The target is a glyoxalase from Actinomycetes.

Target sequence: MTENTHHRLNYIEFSVTDLPGAQAFYRTAFGWDFNNYRPGYAGIVGADGNEVGGLALVDEPAPRGGPLVLLYSDDLDATLESVRTAGGALLQGPYEFPGGRRFHFTDPSGNELGVWGP

Starting minibinder sequence: GEEYPVRMSRKYFRVNGRQYTLEEVAEIIRENFDDDNVASAEVDGGSIVVRYRDIDATDEEFFAKFRAFFRRLNERLAQ

All structures and binding effects described here are computational predictions, and none was measured experimentally.

Trial 1 makes the binder mutation M8R. Modeling suggests that it greatly loosens binding relative to the starting design, which serves as the reference. M8, in strand 1, only grazes target F34 and N35, yet with arginine there the binder cannot be placed reliably. Such light contacts do not explain the loss, although a charged side chain may be hard to accommodate here. M8 is kept.

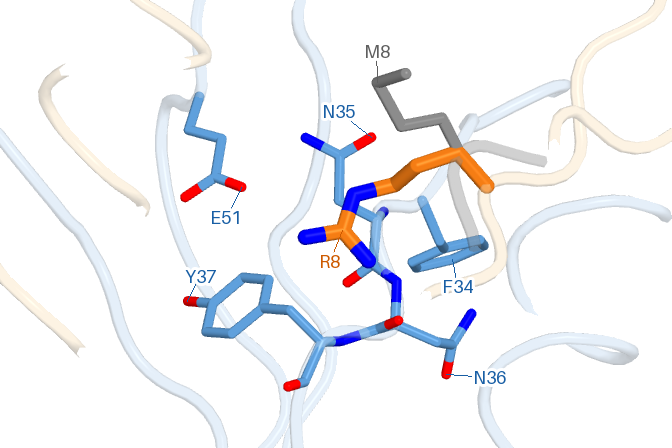
M8R is overlaid on the reference pose, with the old side chain in gray, the new one in orange, and target F34, N35, N36, Y37 and E51 in blue. In every panel, a dashed line is a polar contact in that particular model; a bond that most other predictions lack is treated as absent in the text.

Trial 2 tests Y4R+R7E+S9D. Judged against the reference, this variant's predicted hold on the target is firmer. In strand 1, D9 keeps the backbone pairing with target F34 and adds a salt bridge and a backbone hydrogen bond to target R27. E7 pairs with target N36 through the backbone, as R7 does. In the preceding loop, R4 gives up the contacts of Y4 with target Y37, R38 and P39, and binder R10 also leaves target V45. The new charge pair plausibly offsets these losses, but this trial cannot separate the mutations. All three enter the reference.

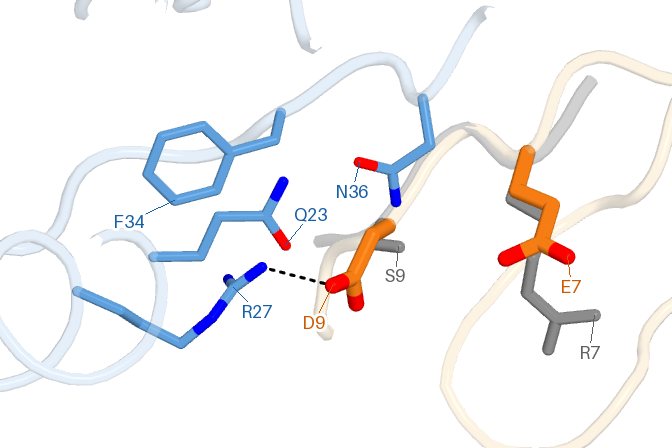
S9D and R7E are shown with target Q23, R27, F34 and N36.

Trial 3 is the reversion D9S. Set against the reference, this variant is predicted to be a weaker binder. Serine still pairs with target F34 and hydrogen bonds to target R27, and binder R10 regains target V45, but the salt bridge is gone. This isolates a benefit of aspartate, probably because a carboxylate complements arginine better than a neutral hydroxyl does. D9 stays.

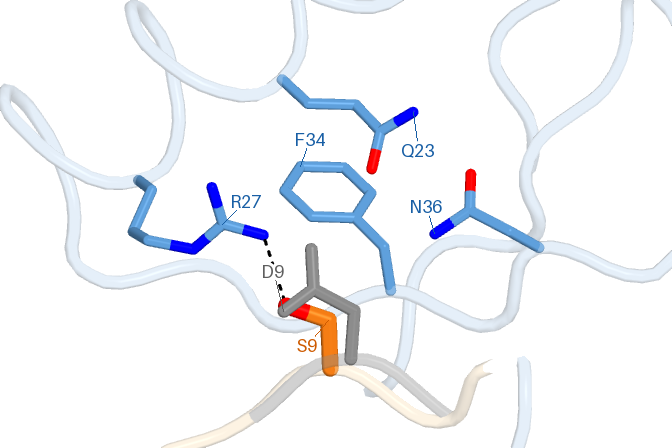
D9S is shown with target Q23, R27, F34 and N36.

Trial 4 introduces V6N, which the model suggests makes binding much looser than in the reference. V6, in strand 1, rests against target Y37, whereas the asparagine variant has no dependable binding mode. Valine suits both a strand and an aromatic neighbor, and a polar amide may serve less well in either role. V6 is retained.

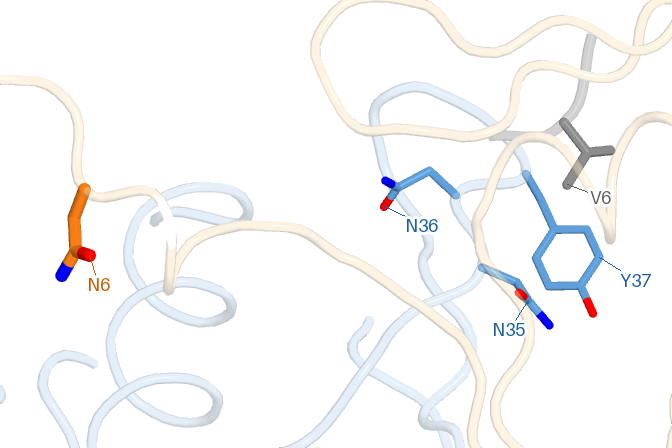
V6N is overlaid on the reference pose beside target N35, N36 and Y37.

Trial 5 tests M8H. Compared with the reference, the variant's computed hold is far looser. The marginal contact of methionine with target F34 and N35 gives way to an uncertain placement of the whole binder. Since histidine and arginine both fare poorly, a flexible nonpolar side chain here may support the binder's own packing, although the target contacts cannot establish this. The reference is unchanged.

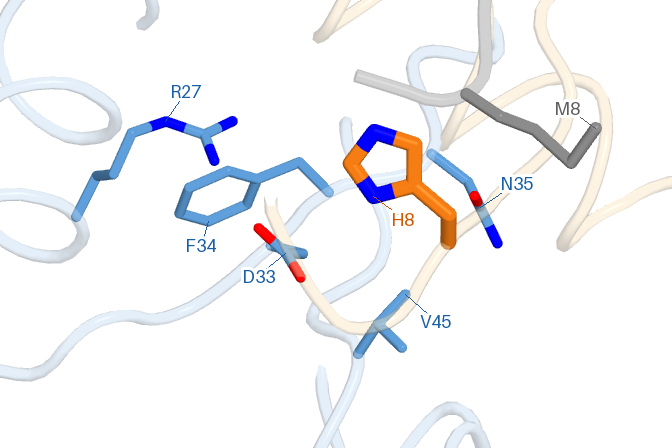
M8H is overlaid on the reference pose near target R27, D33, F34, N35 and V45.

Trial 6 makes R67L+F70N+N74H in helix 2. The variant is predicted to be a much weaker binder than the reference. In the reference, R67 hydrogen bonds to and lies against target Y11 and forms a salt bridge with target E51. F70 covers target N35, V45, G49 and E51, and N74 hydrogen bonds to the target G49 backbone. The variant yields no trustworthy complex, and the loss cannot be assigned to any one mutation. The combination is not adopted.

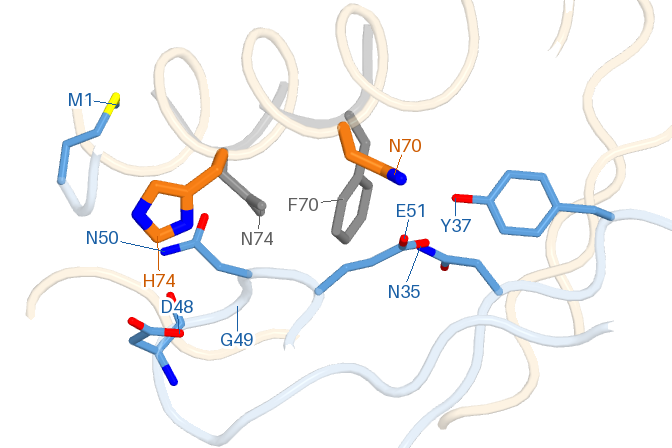
F70N and N74H are overlaid on the reference pose near target N35, D48, G49, N50 and E51.

Trial 7 tests F70N alone. The modeled complex suggests that it tightens binding versus the reference. Asparagine replaces the broad contact of the phenyl ring with hydrogen bonds to target N35 and the G49 backbone, so a small amide seems to suit this largely polar patch. New packing also appears between binder V6, R10 and F62 and target N35, V45 and Y37, respectively. The result of trial 6 therefore probably involves R67L, N74H or the mutations acting together. F70N joins the reference.

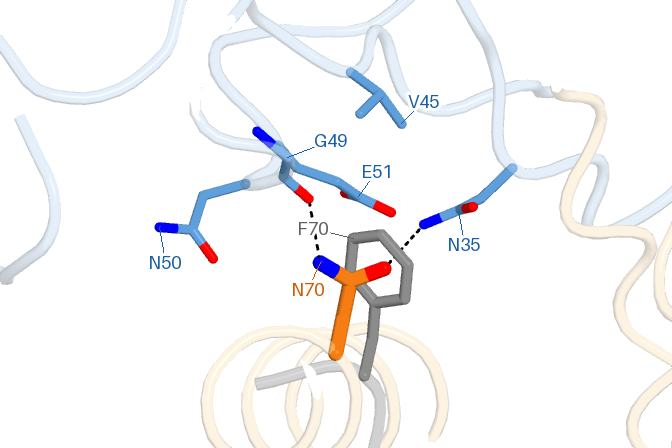
F70N is shown with target N35, V45, G49, N50 and E51.

Trial 8 introduces P5V in strand 1. Judged against the reference, the variant's predicted hold is firmer. Proline and valine alike only brush target N36 and Y37, so the contacts do not account for the gain. Valine restores a backbone NH and favors an extended conformation, which may steady the strand that pairs with the target. P5V is carried forward.

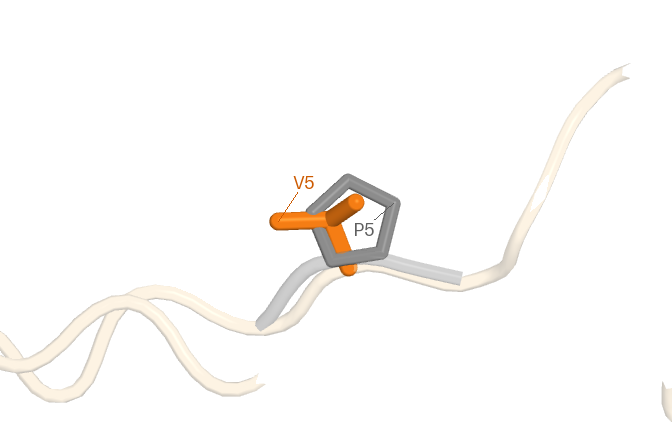
P5V is shown with no target residue near enough to be drawn.

Trial 9 makes R67H. Set against the reference, this variant is computed to be a far weaker binder. R67 lies against target Y11 and E51, while histidine makes only a hydrogen bond to E51. The salt bridge from binder D59 to target R38 disappears, as does the hydrogen bond from binder N70 to target N35. The reach of arginine may help seat helix 2 along its length. R67 remains.

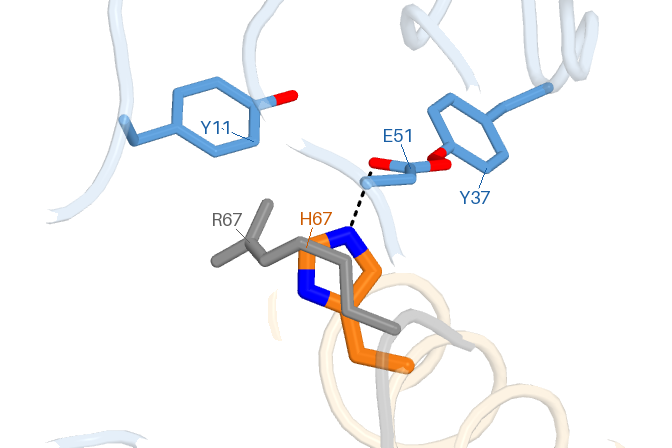
R67H is shown with target Y11, Y37 and E51.

Trial 10 tests F62I in helix 2. The modeled complex suggests that it loosens binding greatly versus the reference. F62 packs against target Y37, but isoleucine finds no lasting contact with the target. Binder F63, R67 and N70 also lose their interactions with target Y41, E51 and N35, respectively. The shorter, branched side chain probably cannot reach the tyrosine and may shift the helix. F62 is kept.

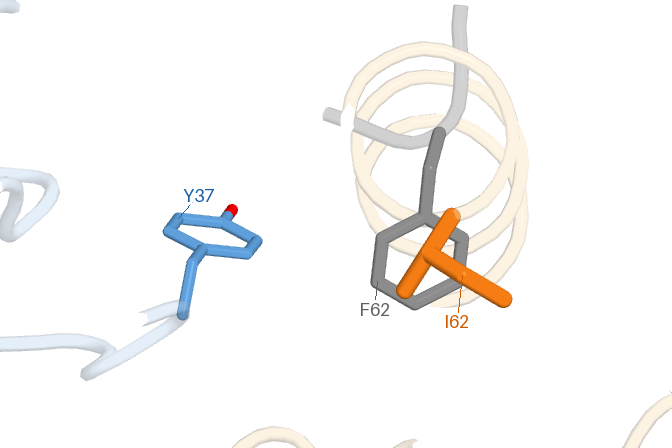
F62I is shown with target Y37.

Trial 11 introduces D9Y. Relative to the reference, the variant's expected hold is much looser. Tyrosine preserves the backbone pairing with target F34 and leans on target R27 and F34, but forfeits the salt bridge and hydrogen bond to R27. Binder R67 also leaves target Y11, and N70 loses its bond to target N35. Aromatic packing appears to be a poor substitute for the charge pair, and the reference stands.

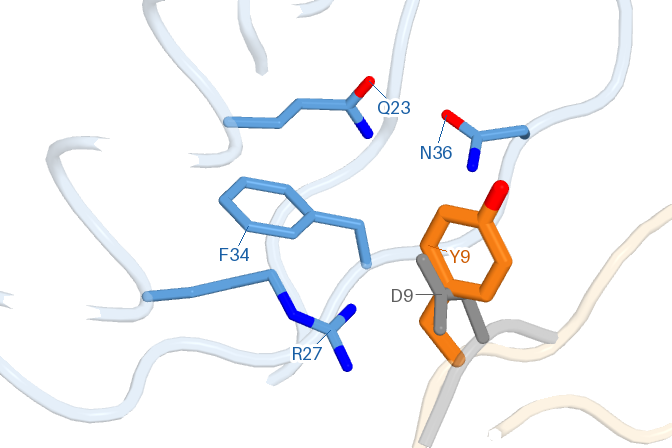
D9Y is shown with target Q23, R27, F34 and N36.

Trial 12 combines R10M+D59E+F62N. The variant is predicted to bind far more weakly than the reference. Before mutation, the loop residue R10 lies against target D33 and V45 and hydrogen bonds to target N35. In helix 2, D59 forms a salt bridge with target R38 and F62 meets target Y37. No reliable arrangement emerges for the variant. Removing a charge, lengthening an acid and losing a ring could each contribute, and none of the mutations is kept.

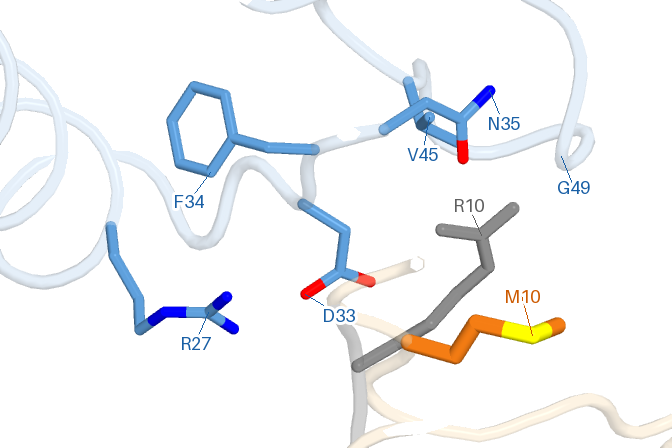
R10M is overlaid on the reference pose near target D33, F34, N35 and V45.

Trial 13 tests E7Y+N70L+N74S, which modeling suggests greatly loosens binding versus the reference. Y7 keeps the backbone pairing with target N36 and adds packing against it. L70 touches target E51 but cannot make the asparagine's hydrogen bonds to target N35 and G49. S74 trades bonds to target G49 and N50 for contact with target M1 and a bond to the target D48 backbone. Disruption of this polar network is a plausible cause, though no mutation is isolated. The reference is unchanged.

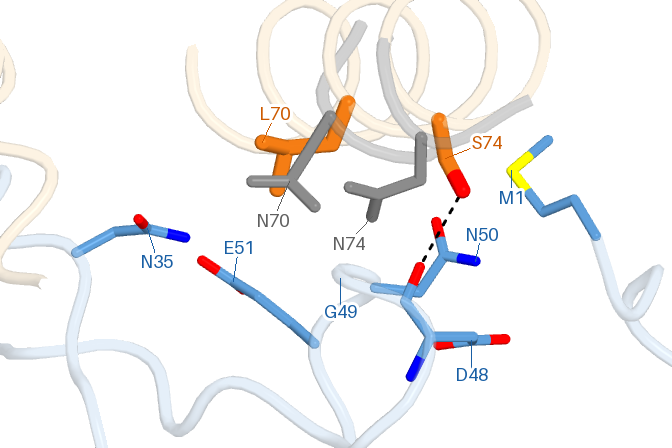
N70L and N74S are shown with target M1, N35, D48, G49, N50 and E51.

Trial 14 makes D9E+F63I+F66H. Judged against the reference, the variant's modeled hold is far looser. In the reference, D9 pairs with target R27, while in helix 2 F63 contacts target Y37 and Y41 and F66 contacts target N35 and Y37. The variant cannot be positioned with confidence. Both the charge pair and the aromatic cluster may be disturbed, and their contributions cannot be separated here. The variant is set aside.

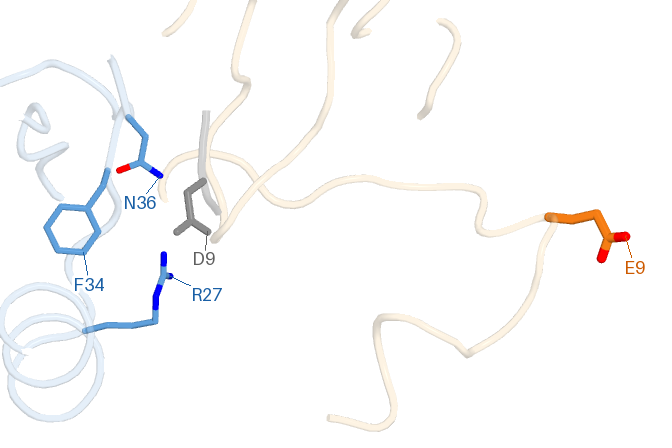
D9E is overlaid on the reference pose beside target R27, F34 and N36.

Trial 15 tests D9E alone. Set against the reference, this variant is a much weaker predicted binder. Glutamate retains the salt bridge to target R27, packs against that residue and still pairs with target F34. However, the backbone hydrogen bond to R27 is lost, along with the bond from binder N70 to target N35. Charge alone thus seems insufficient, and the extra methylene may alter how the binder sits. D9 is retained.

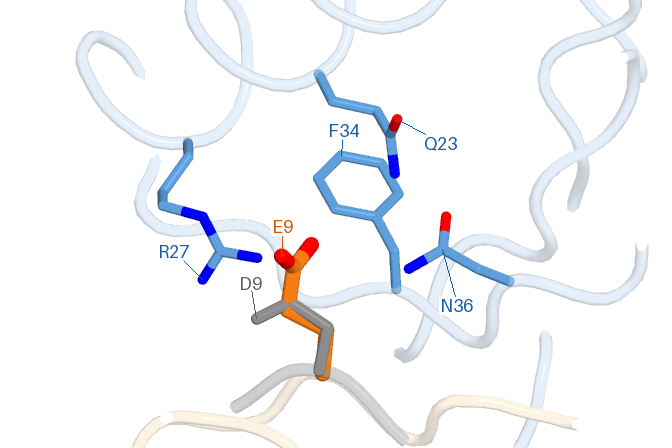
D9E is shown with target Q23, R27, F34 and N36.

Trial 16 introduces V6T. The model suggests that it loosens binding sharply versus the reference. V6 packs against target N35 and Y37, whereas the threonine variant has no well-defined bound position. Threonine has nearly the shape of valine and also favors strands, so this result, together with V6N, points to a need for nonpolar surface here. V6 stays.

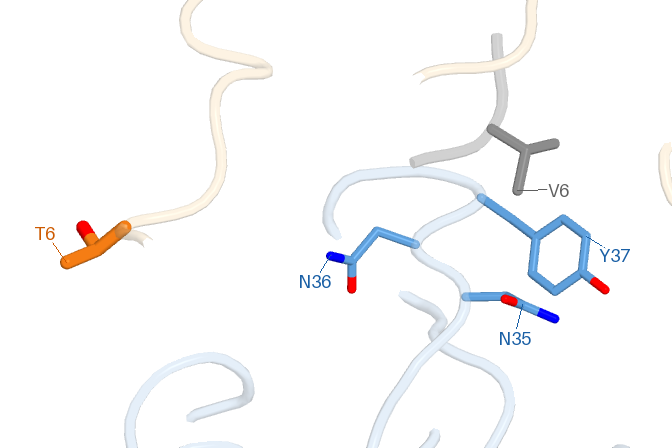
V6T is overlaid on the reference pose beside target N35, N36 and Y37.

Trial 17 combines V6Y+F66M+N74T. Compared with the reference, the variant's predicted hold is much looser. Y6 contacts target N35, N36 and Y37 and hydrogen bonds to N35. M66 keeps target Y37 but loses N35, and T74 leaves target G49 and N50 for M1. Binder E7 and N70 gain hydrogen bonds to target N36 and Y37, respectively, while binder D59, R67 and N70 lose their respective links to target R38, E51 and N35. The new contacts apparently fail to compensate for those lost along helix 2, though no single mutation can be blamed. The combination is not adopted.

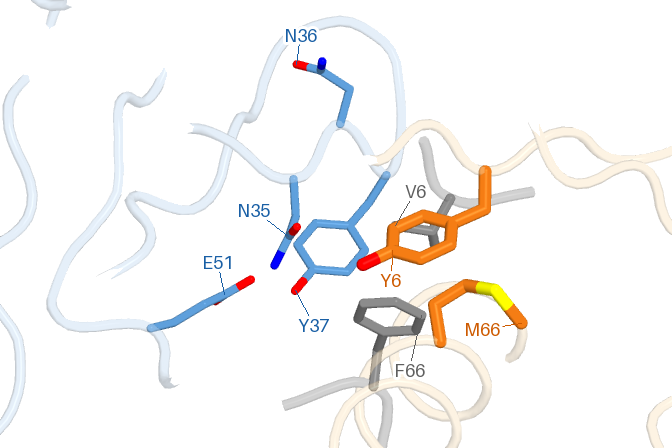
V6Y and F66M are shown with target N35, N36, Y37 and E51.

The best design of the series is that of trial 8, which carries Y4R+P5V+R7E+S9D+F70N. It is predicted to bind far better than the starting design, and its interface is modeled with confidence.

Final sequence: GEERVVEMDRKYFRVNGRQYTLEEVAEIIRENFDDDNVASAEVDGGSIVVRYRDIDATDEEFFAKFRAFNRRLNERLAQ

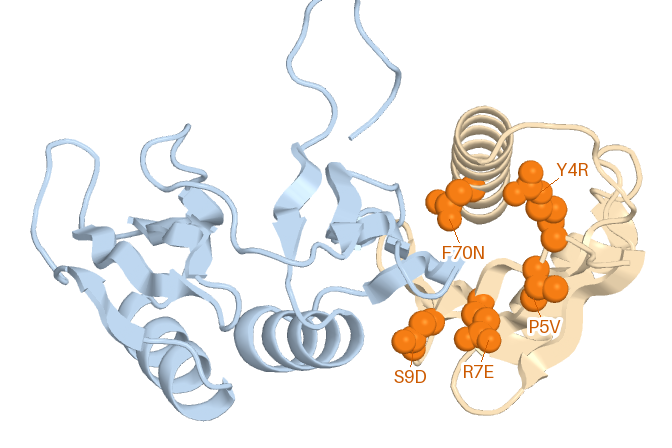
The final complex is shown with the target in pale blue, the binder in pale orange, and the side chains of Y4R+P5V+R7E+S9D+F70N as orange spheres.

Against this target, the predictions favor a binder strand that pairs with target F34 and N36 through the backbone at positions 9 and 7. Aspartate is preferred at position 9, opposite target R27, where both charge and length appear to matter. Position 6 favors a small nonpolar valine against target N35 and Y37. V5 and M8 are preferred despite making little contact, and R10 reaches target D33, N35 and V45 from the adjoining loop.

Along helix 2, the favored design gathers F62, F63 and F66 around target Y37, pairs D59 with target R38 and extends R67 to target Y11 and E51. The amides N70 and N74 hydrogen bond to the patch formed by target N35, G49 and N50, and the bond from N70 to N35 is missing in several variants with much weaker predicted binding. Support for binder R10, D59, F63, F66 and N74 is less direct, because they are mutated only in combinations. The predictions argue against polar replacements at position 6, arginine or histidine at 8, a neutral or longer side chain at 9, isoleucine at 62, histidine at 67 and a bulky hydrophobic residue at 70.